Student: A helical glycine, with no side chain to cover its backbone, sits amid hydrophobic residues at this site on adenylate kinase from the Parcubacteria group. What suits such a surface?

Target: MDTKIYVAGKICSGKSTLAKKIAEHTGYPLISFGGILKDHLVRSDIPVTRESLQRIGQELIDQLGYDGFLRWSIEHSPQIQWNGPLIVDGLRHGTIYIRLVGLFPRGVLVYCVCDLGTQLARLMTRDQLDENDARETLSHETEQYVSELEASANLFFRPGDLADDFLAQLDALIKQQQ

Starting minibinder: QLTKKQRFKKYKKLFLKYAKKNRKKFDKYLDKYLYYKKKGNKKKYKKYRDKFDKLMAEFDEYVKKQ

A model of the two together, with the target as the first chain:
């Protein structure tokens, strides 16, 4: 079966950790758009930073459009069977998600919820930012894209949720696709 | 007149309806594109890429008429 599992959430929400837990549970391969971009920068001998990843991602969308970015991403991930089971992390654009669902109609979108205080603390530590800079980063990154993906989610992982309960709900949704 | 959230919801609904109506074309062009890319057949993979681009241009026209 070619069911996709899309994992989304705000920056520093724990979404990538959740994606890894889902991969361990399902046995599905895991790809992220950030990982594809990172590999491209490494092959191009361009230093990998948050800024360079954001810049190249936006430049590709600006030059190629959303469909062109998707084709580029598929072409630059030759080890991945995109027409098979797959966990897709690193979604930032509702439009990209919608285009993916058009291409691959069987899927579940998981949204990782995290409180602002926890996100802020994590971002300040990760990027060595003061509170004002971290708040600016969160505001810029999440306001554009968060409502689109959150509103489209089939399943939420919230603070206090037990992983086993969440994974059982996910299994039920995957079975419904089949 | 529509809010950003309402515009996205409308766009989502229109695209998914369009993809459903054209399910066979989406599936065929995607499967052929992935197949010929894997085989290294540049001519045929570009053919099905171009067919997909045309399908998306037709969607853009469909949205304008709504």

Tutor: The binder meets it with two helices. Every structure and binding outcome here comes from computation, not experiment.

Student: Binder Leu16, in the first helix, rests against target Val101. What does Leu16Lys do?

Tutor: Predicted affinity rises sharply, making this the best design so far. Lysine still meets Val101, while binder Phe8, Lys12 and Phe26 gain target Tyr97, Val101 and Leu103, respectively, and binder Tyr11 and Leu30 lose contacts. Lysine probably suits an interface edge, packing with its carbons while its charge reaches water.

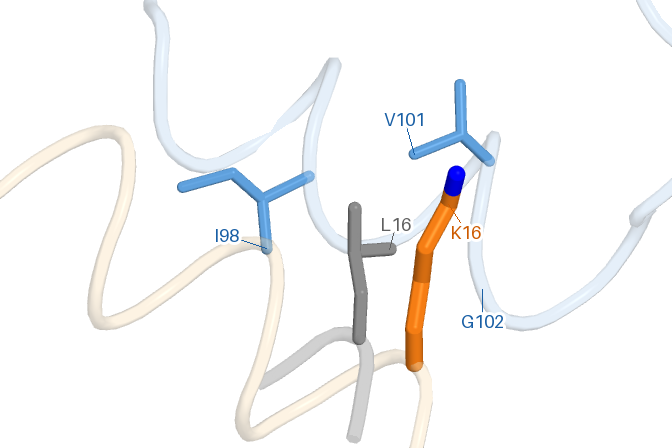
Leu16Lys, with the old side chain gray, the new orange, and target Ile98, Val101 and Gly102 blue. These views use one predicted model apiece and draw its polar contacts as dashes; the description keeps to bonds found in a majority of the models.

Student: With Lys16 in place, Tyr33 only grazes target Arg71, Ile74 and Glu75. What about Tyr33Met?

Tutor: The modelled interface improves. Methionine packs against Arg71 and Glu75, perhaps because a flexible chain fits more closely than a ring. The best design so far now carries Lys16 and Met33.

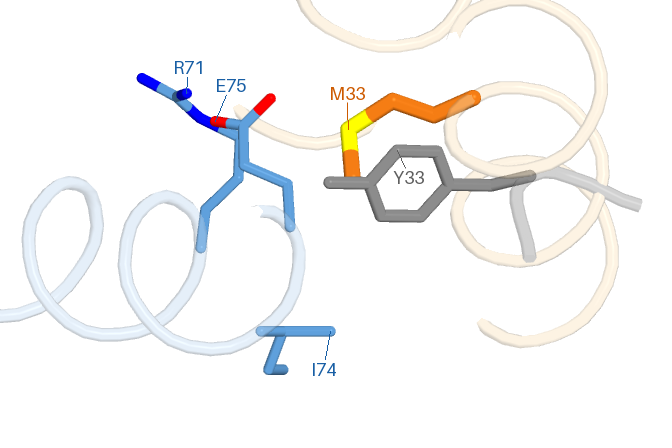
Tyr33Met beside target Arg71, Ile74 and Glu75.

Student: In the second helix, Tyr45 touches and hydrogen-bonds to target Glu75. And Tyr45Lys?

Tutor: Predicted affinity holds about level, so the mutation is not kept. Lysine forms a salt bridge with Glu75 while binder Lys37 loses its own, possibly an even trade.

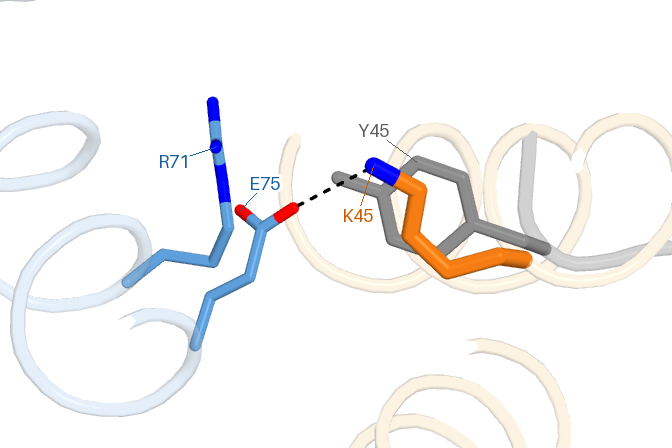
Tyr45Lys near target Arg71 and Glu75.

Student: Arg49 lies against target Arg71, positive beside positive. How does Arg49Tyr fare?

Tutor: It is strongly disfavored by the calculation, so Arg49 stays. Tyrosine still contacts Arg71 and removes the like-charge pairing, so the local contacts do not explain the loss.

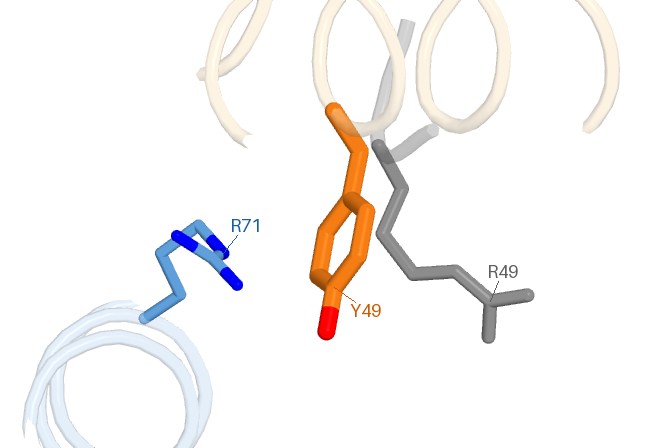
Arg49Tyr beside target Arg71.

Student: Lys37, in the first helix, packs against target Glu75 and forms that salt bridge. What follows from Lys37Leu?

Tutor: Predicted affinity falls steeply, and the mutation is dropped. Leucine contacts target Ile74 instead, while binder Leu34 loses Ile74 and Met33 loses target Arg71. Disturbed packing may matter alongside the missing charge.

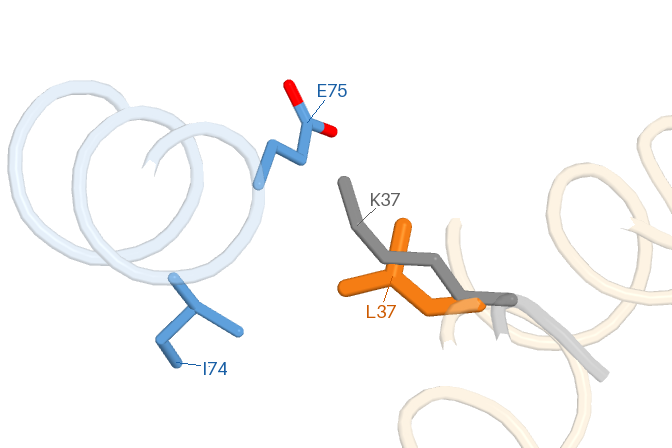
Lys37Leu near target Ile74 and Glu75, with the old binder overlaid on the new pose.

Student: Lys20 has no lasting contact with the target. What about Lys20Glu?

Tutor: The prediction hardly moves, and Lys20 remains. Glutamate finds no partner either, which probably explains why reversing the charge is tolerated.

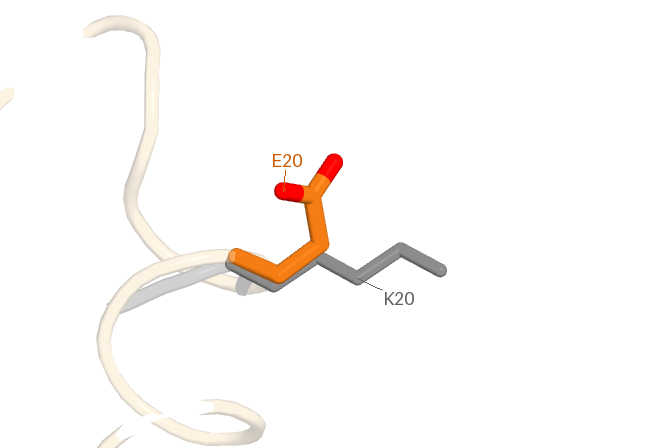
Lys20Glu, with no target residue close enough to draw.

Student: Phe15 covers target Ile98, Arg99 and that glycine, Gly102. What does Phe15Leu do?

Tutor: The modelled interface deteriorates greatly, so Phe15 stays. Leucine reaches the same residues, but binder Phe8 loses target Tyr97 and Lys12 loses target Val101. A flat ring over the glycine may seat the helix better than a smaller, branched chain.

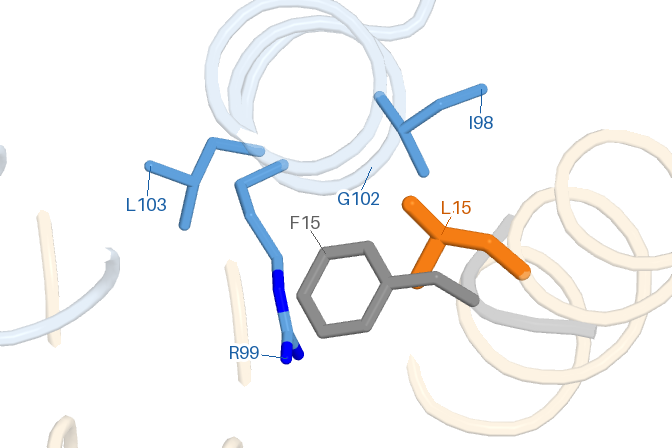
Phe15Leu against target Ile98, Arg99, Gly102 and Leu103.

Student: Lys12 lies along target Tyr97, Ile98 and Val101. And Lys12Leu?

Tutor: Expected affinity is about the same, so it is not adopted. Leucine meets the same partners, suggesting that lysine's carbon chain does the work here. Binder Lys37 loses its salt bridge without evident cost.

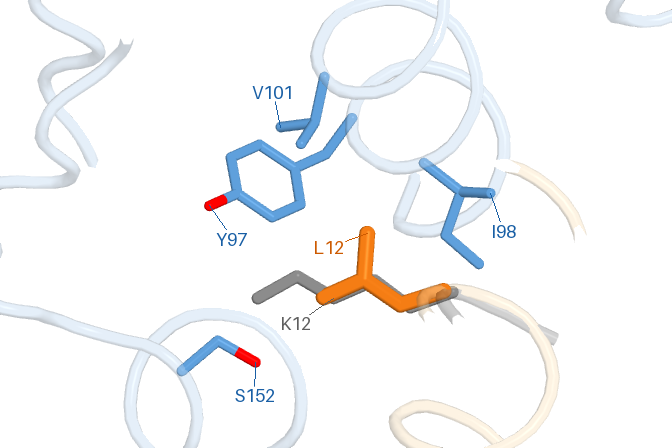
Lys12Leu among target Tyr97, Ile98, Val101 and Ser152.

Student: Returning to Tyr45 and its hydrogen bond with target Glu75, what about Tyr45His?

Tutor: The calculation has no clear preference, and tyrosine stays. Histidine also hydrogen-bonds to Glu75, so this position seems to accept various polar partners for the carboxylate.

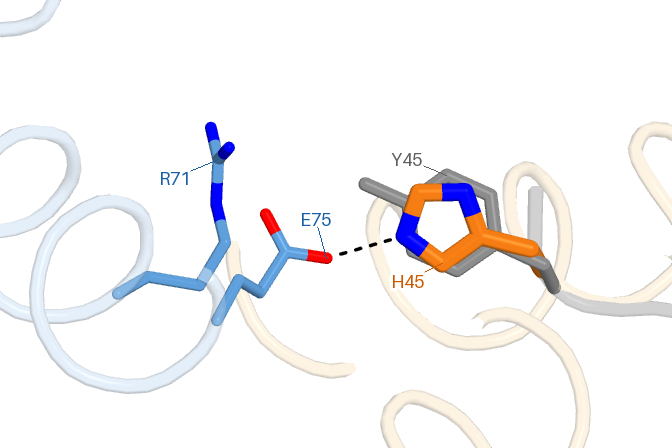
Tyr45His near target Arg71 and Glu75.

Student: Phe15Tyr adds a hydroxyl to the ring over target Ile98, Arg99 and Gly102. What happens?

Tutor: It is expected to reduce affinity greatly and is discarded. Those contacts persist, but binder Phe8 and Lys12 lose the same partners as with leucine. The hydroxyl may be hard to accommodate, and both variants suggest a demand for phenylalanine's particular shape.

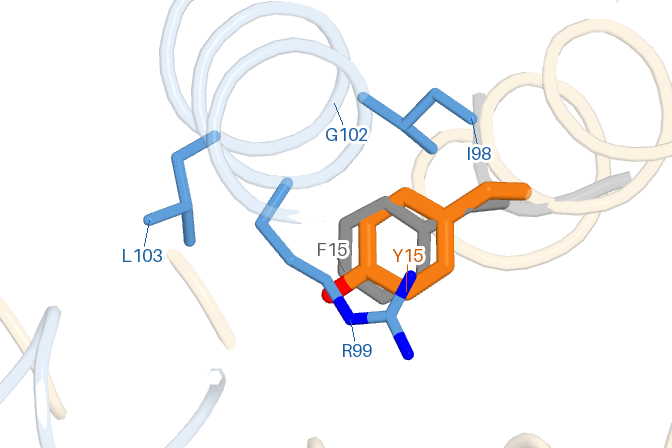
Phe15Tyr against target Ile98, Arg99, Gly102 and Leu103.

Student: Tyr11 just brushes target Ile98. How does Tyr11Met compare?

Tutor: Predicted affinity is essentially unchanged, and Tyr11 remains. Methionine touches Ile98 just as lightly, so neither probably contributes much.

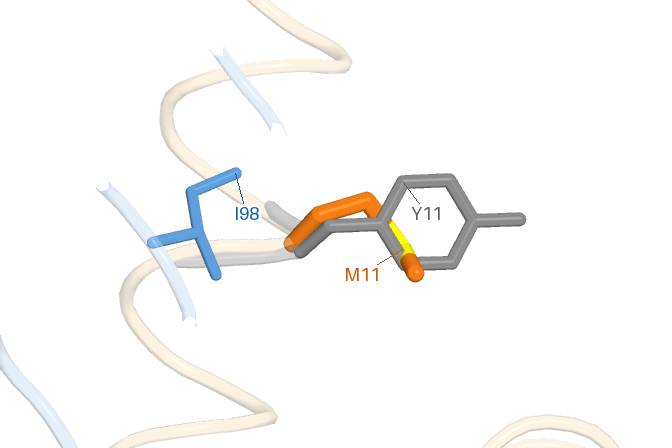
Tyr11Met beside target Ile98.

Student: Leu30 skims target Ile74 and Phe104. What about Leu30Arg?

Tutor: The calculation heavily disfavors this design, so it is set aside. Arginine hydrogen-bonds to the backbone of target Leu103 and contacts Leu103 and Phe104, but the binder shifts, and its Phe8, Lys12 and Phe15 all lose contacts. The local gain apparently costs packing farther along the helix.

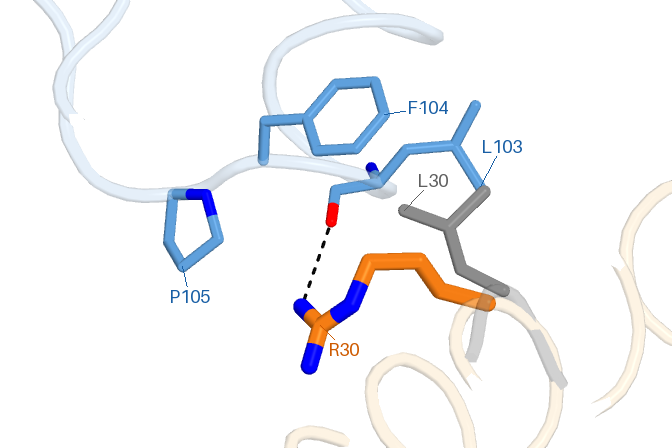
Leu30Arg near target Leu103, Phe104 and Pro105, with the old binder overlaid on the new pose.

Student: Leu34 sits against target Ile74 and Glu75. And Leu34Phe?

Tutor: Predicted affinity falls, so leucine stays. The ring retains Ile74 but loses Glu75, and binder Lys37 loses its salt bridge. The extra bulk may fit this patch poorly.

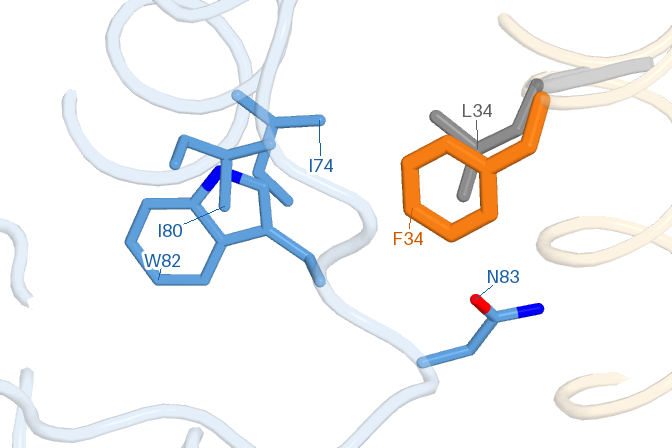
Leu34Phe near target Ile74, Ile80, Trp82 and Asn83, with the old binder overlaid on the new pose.

Student: Lys4, near the binder's amino terminus, scarcely reaches target Gln144 and Glu148. What does Lys4Ala do?

Tutor: The modelled interface is about as good, and the mutation is not kept. Alanine makes no stable contact, suggesting that the lysine adds little.

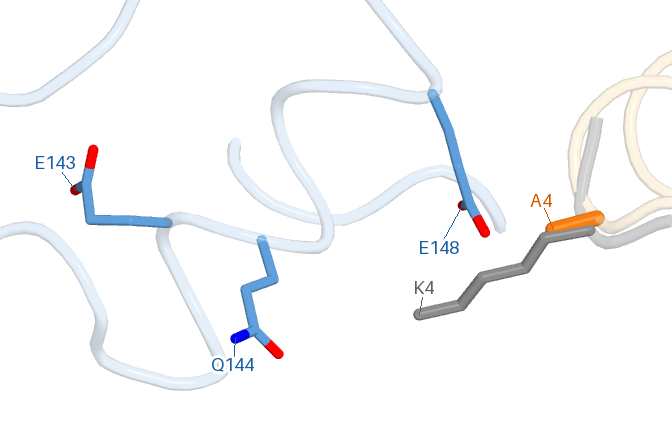
Lys4Ala near target Glu143, Gln144 and Glu148.

Student: Met56, in the second helix, spans target Asp67, Arg99 and Leu103. What about Met56Asn?

Tutor: Predicted affinity falls sharply, so Met56 stays. Asparagine touches only Asp67, probably being too short and polar to pack against Leu103 and the carbon chain of Arg99.

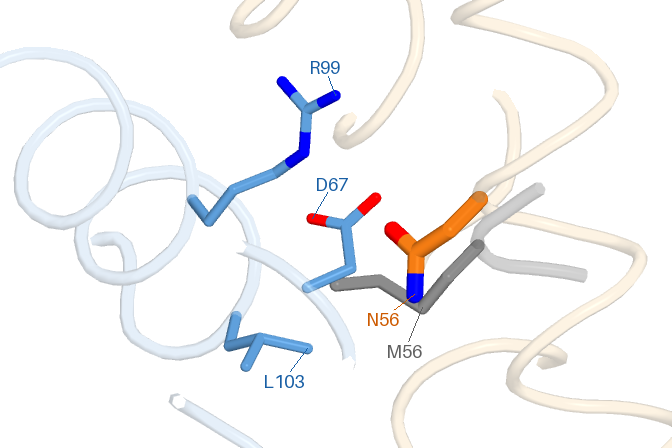
Met56Asn beside target Asp67, Arg99 and Leu103.

Student: Leu30Phe puts a ring where leucine lightly meets target Ile74 and Phe104. How does that fare?

Tutor: The modelled interface deteriorates severely, and Leu30 remains. Phenylalanine packs against target Ile74, Leu103 and Phe104, yet binder Phe8, Lys12 and Phe26 lose contacts. As with arginine, a larger residue here seems to unsettle packing elsewhere.

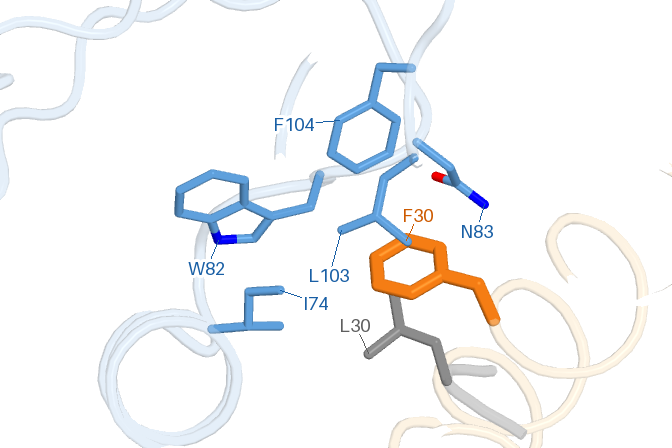
Leu30Phe among target Ile74, Trp82, Asn83, Leu103 and Phe104.

Student: Arg23 hydrogen-bonds to the backbone of target Gly102 and Leu103 and leans on Pro105. What about Arg23Lys?

Tutor: Predicted affinity barely changes, so Arg23 stays. Lysine has no persistent contact, which suggests that those hydrogen bonds contribute less than their appearance implies.

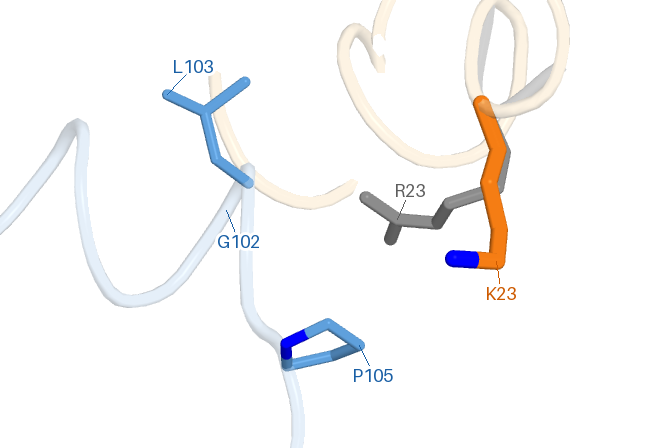
Arg23Lys near target Gly102, Leu103 and Pro105.

Student: Which design is best overall?

Tutor: The one combining Leu16Lys and Tyr33Met, with predicted affinity far above the start and a confidently modelled interface.

Final design: QLTKKQRFKKYKKLFKKYAKKNRKKFDKYLDKMLYYKKKGNKKKYKKYRDKFDKLMAEFDEYVKKQ

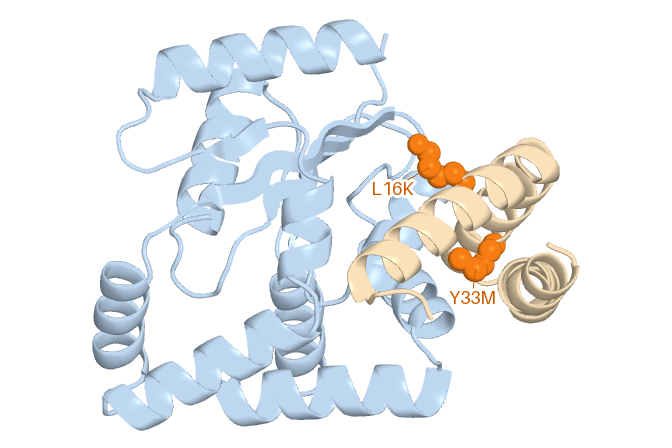
The final complex, with the target pale blue, the binder pale orange, and the Leu16Lys and Tyr33Met side chains as orange spheres.

Student: So what does this target want from a binder?

Tutor: The predictions favor close packing along the target stretch from Tyr97 to Leu103. That means binder Phe15 over the glycine, Phe8 against target Tyr97, a carbon-rich chain at 12, lysine rather than leucine at 16, and a long nonpolar methionine at 56. Around target Arg71, Ile74 and Glu75, they favor flexible Met33, moderately sized Leu34, and positively charged Lys37 and Arg49 on the binder. The Lys37 salt bridge alone seems dispensable, since several designs lose it at little predicted cost.

Binder positions 4, 11, 20, 23 and 45 tolerate the mutations tried. The predictions argue against reshaping Phe15, enlarging Leu30 or Leu34, making position 56 short and polar, or placing leucine at 37 or tyrosine at 49. They also favor checking the whole interface, because most of the large losses coincide with binder Phe8 leaving target Tyr97, even when the mutation lies far away.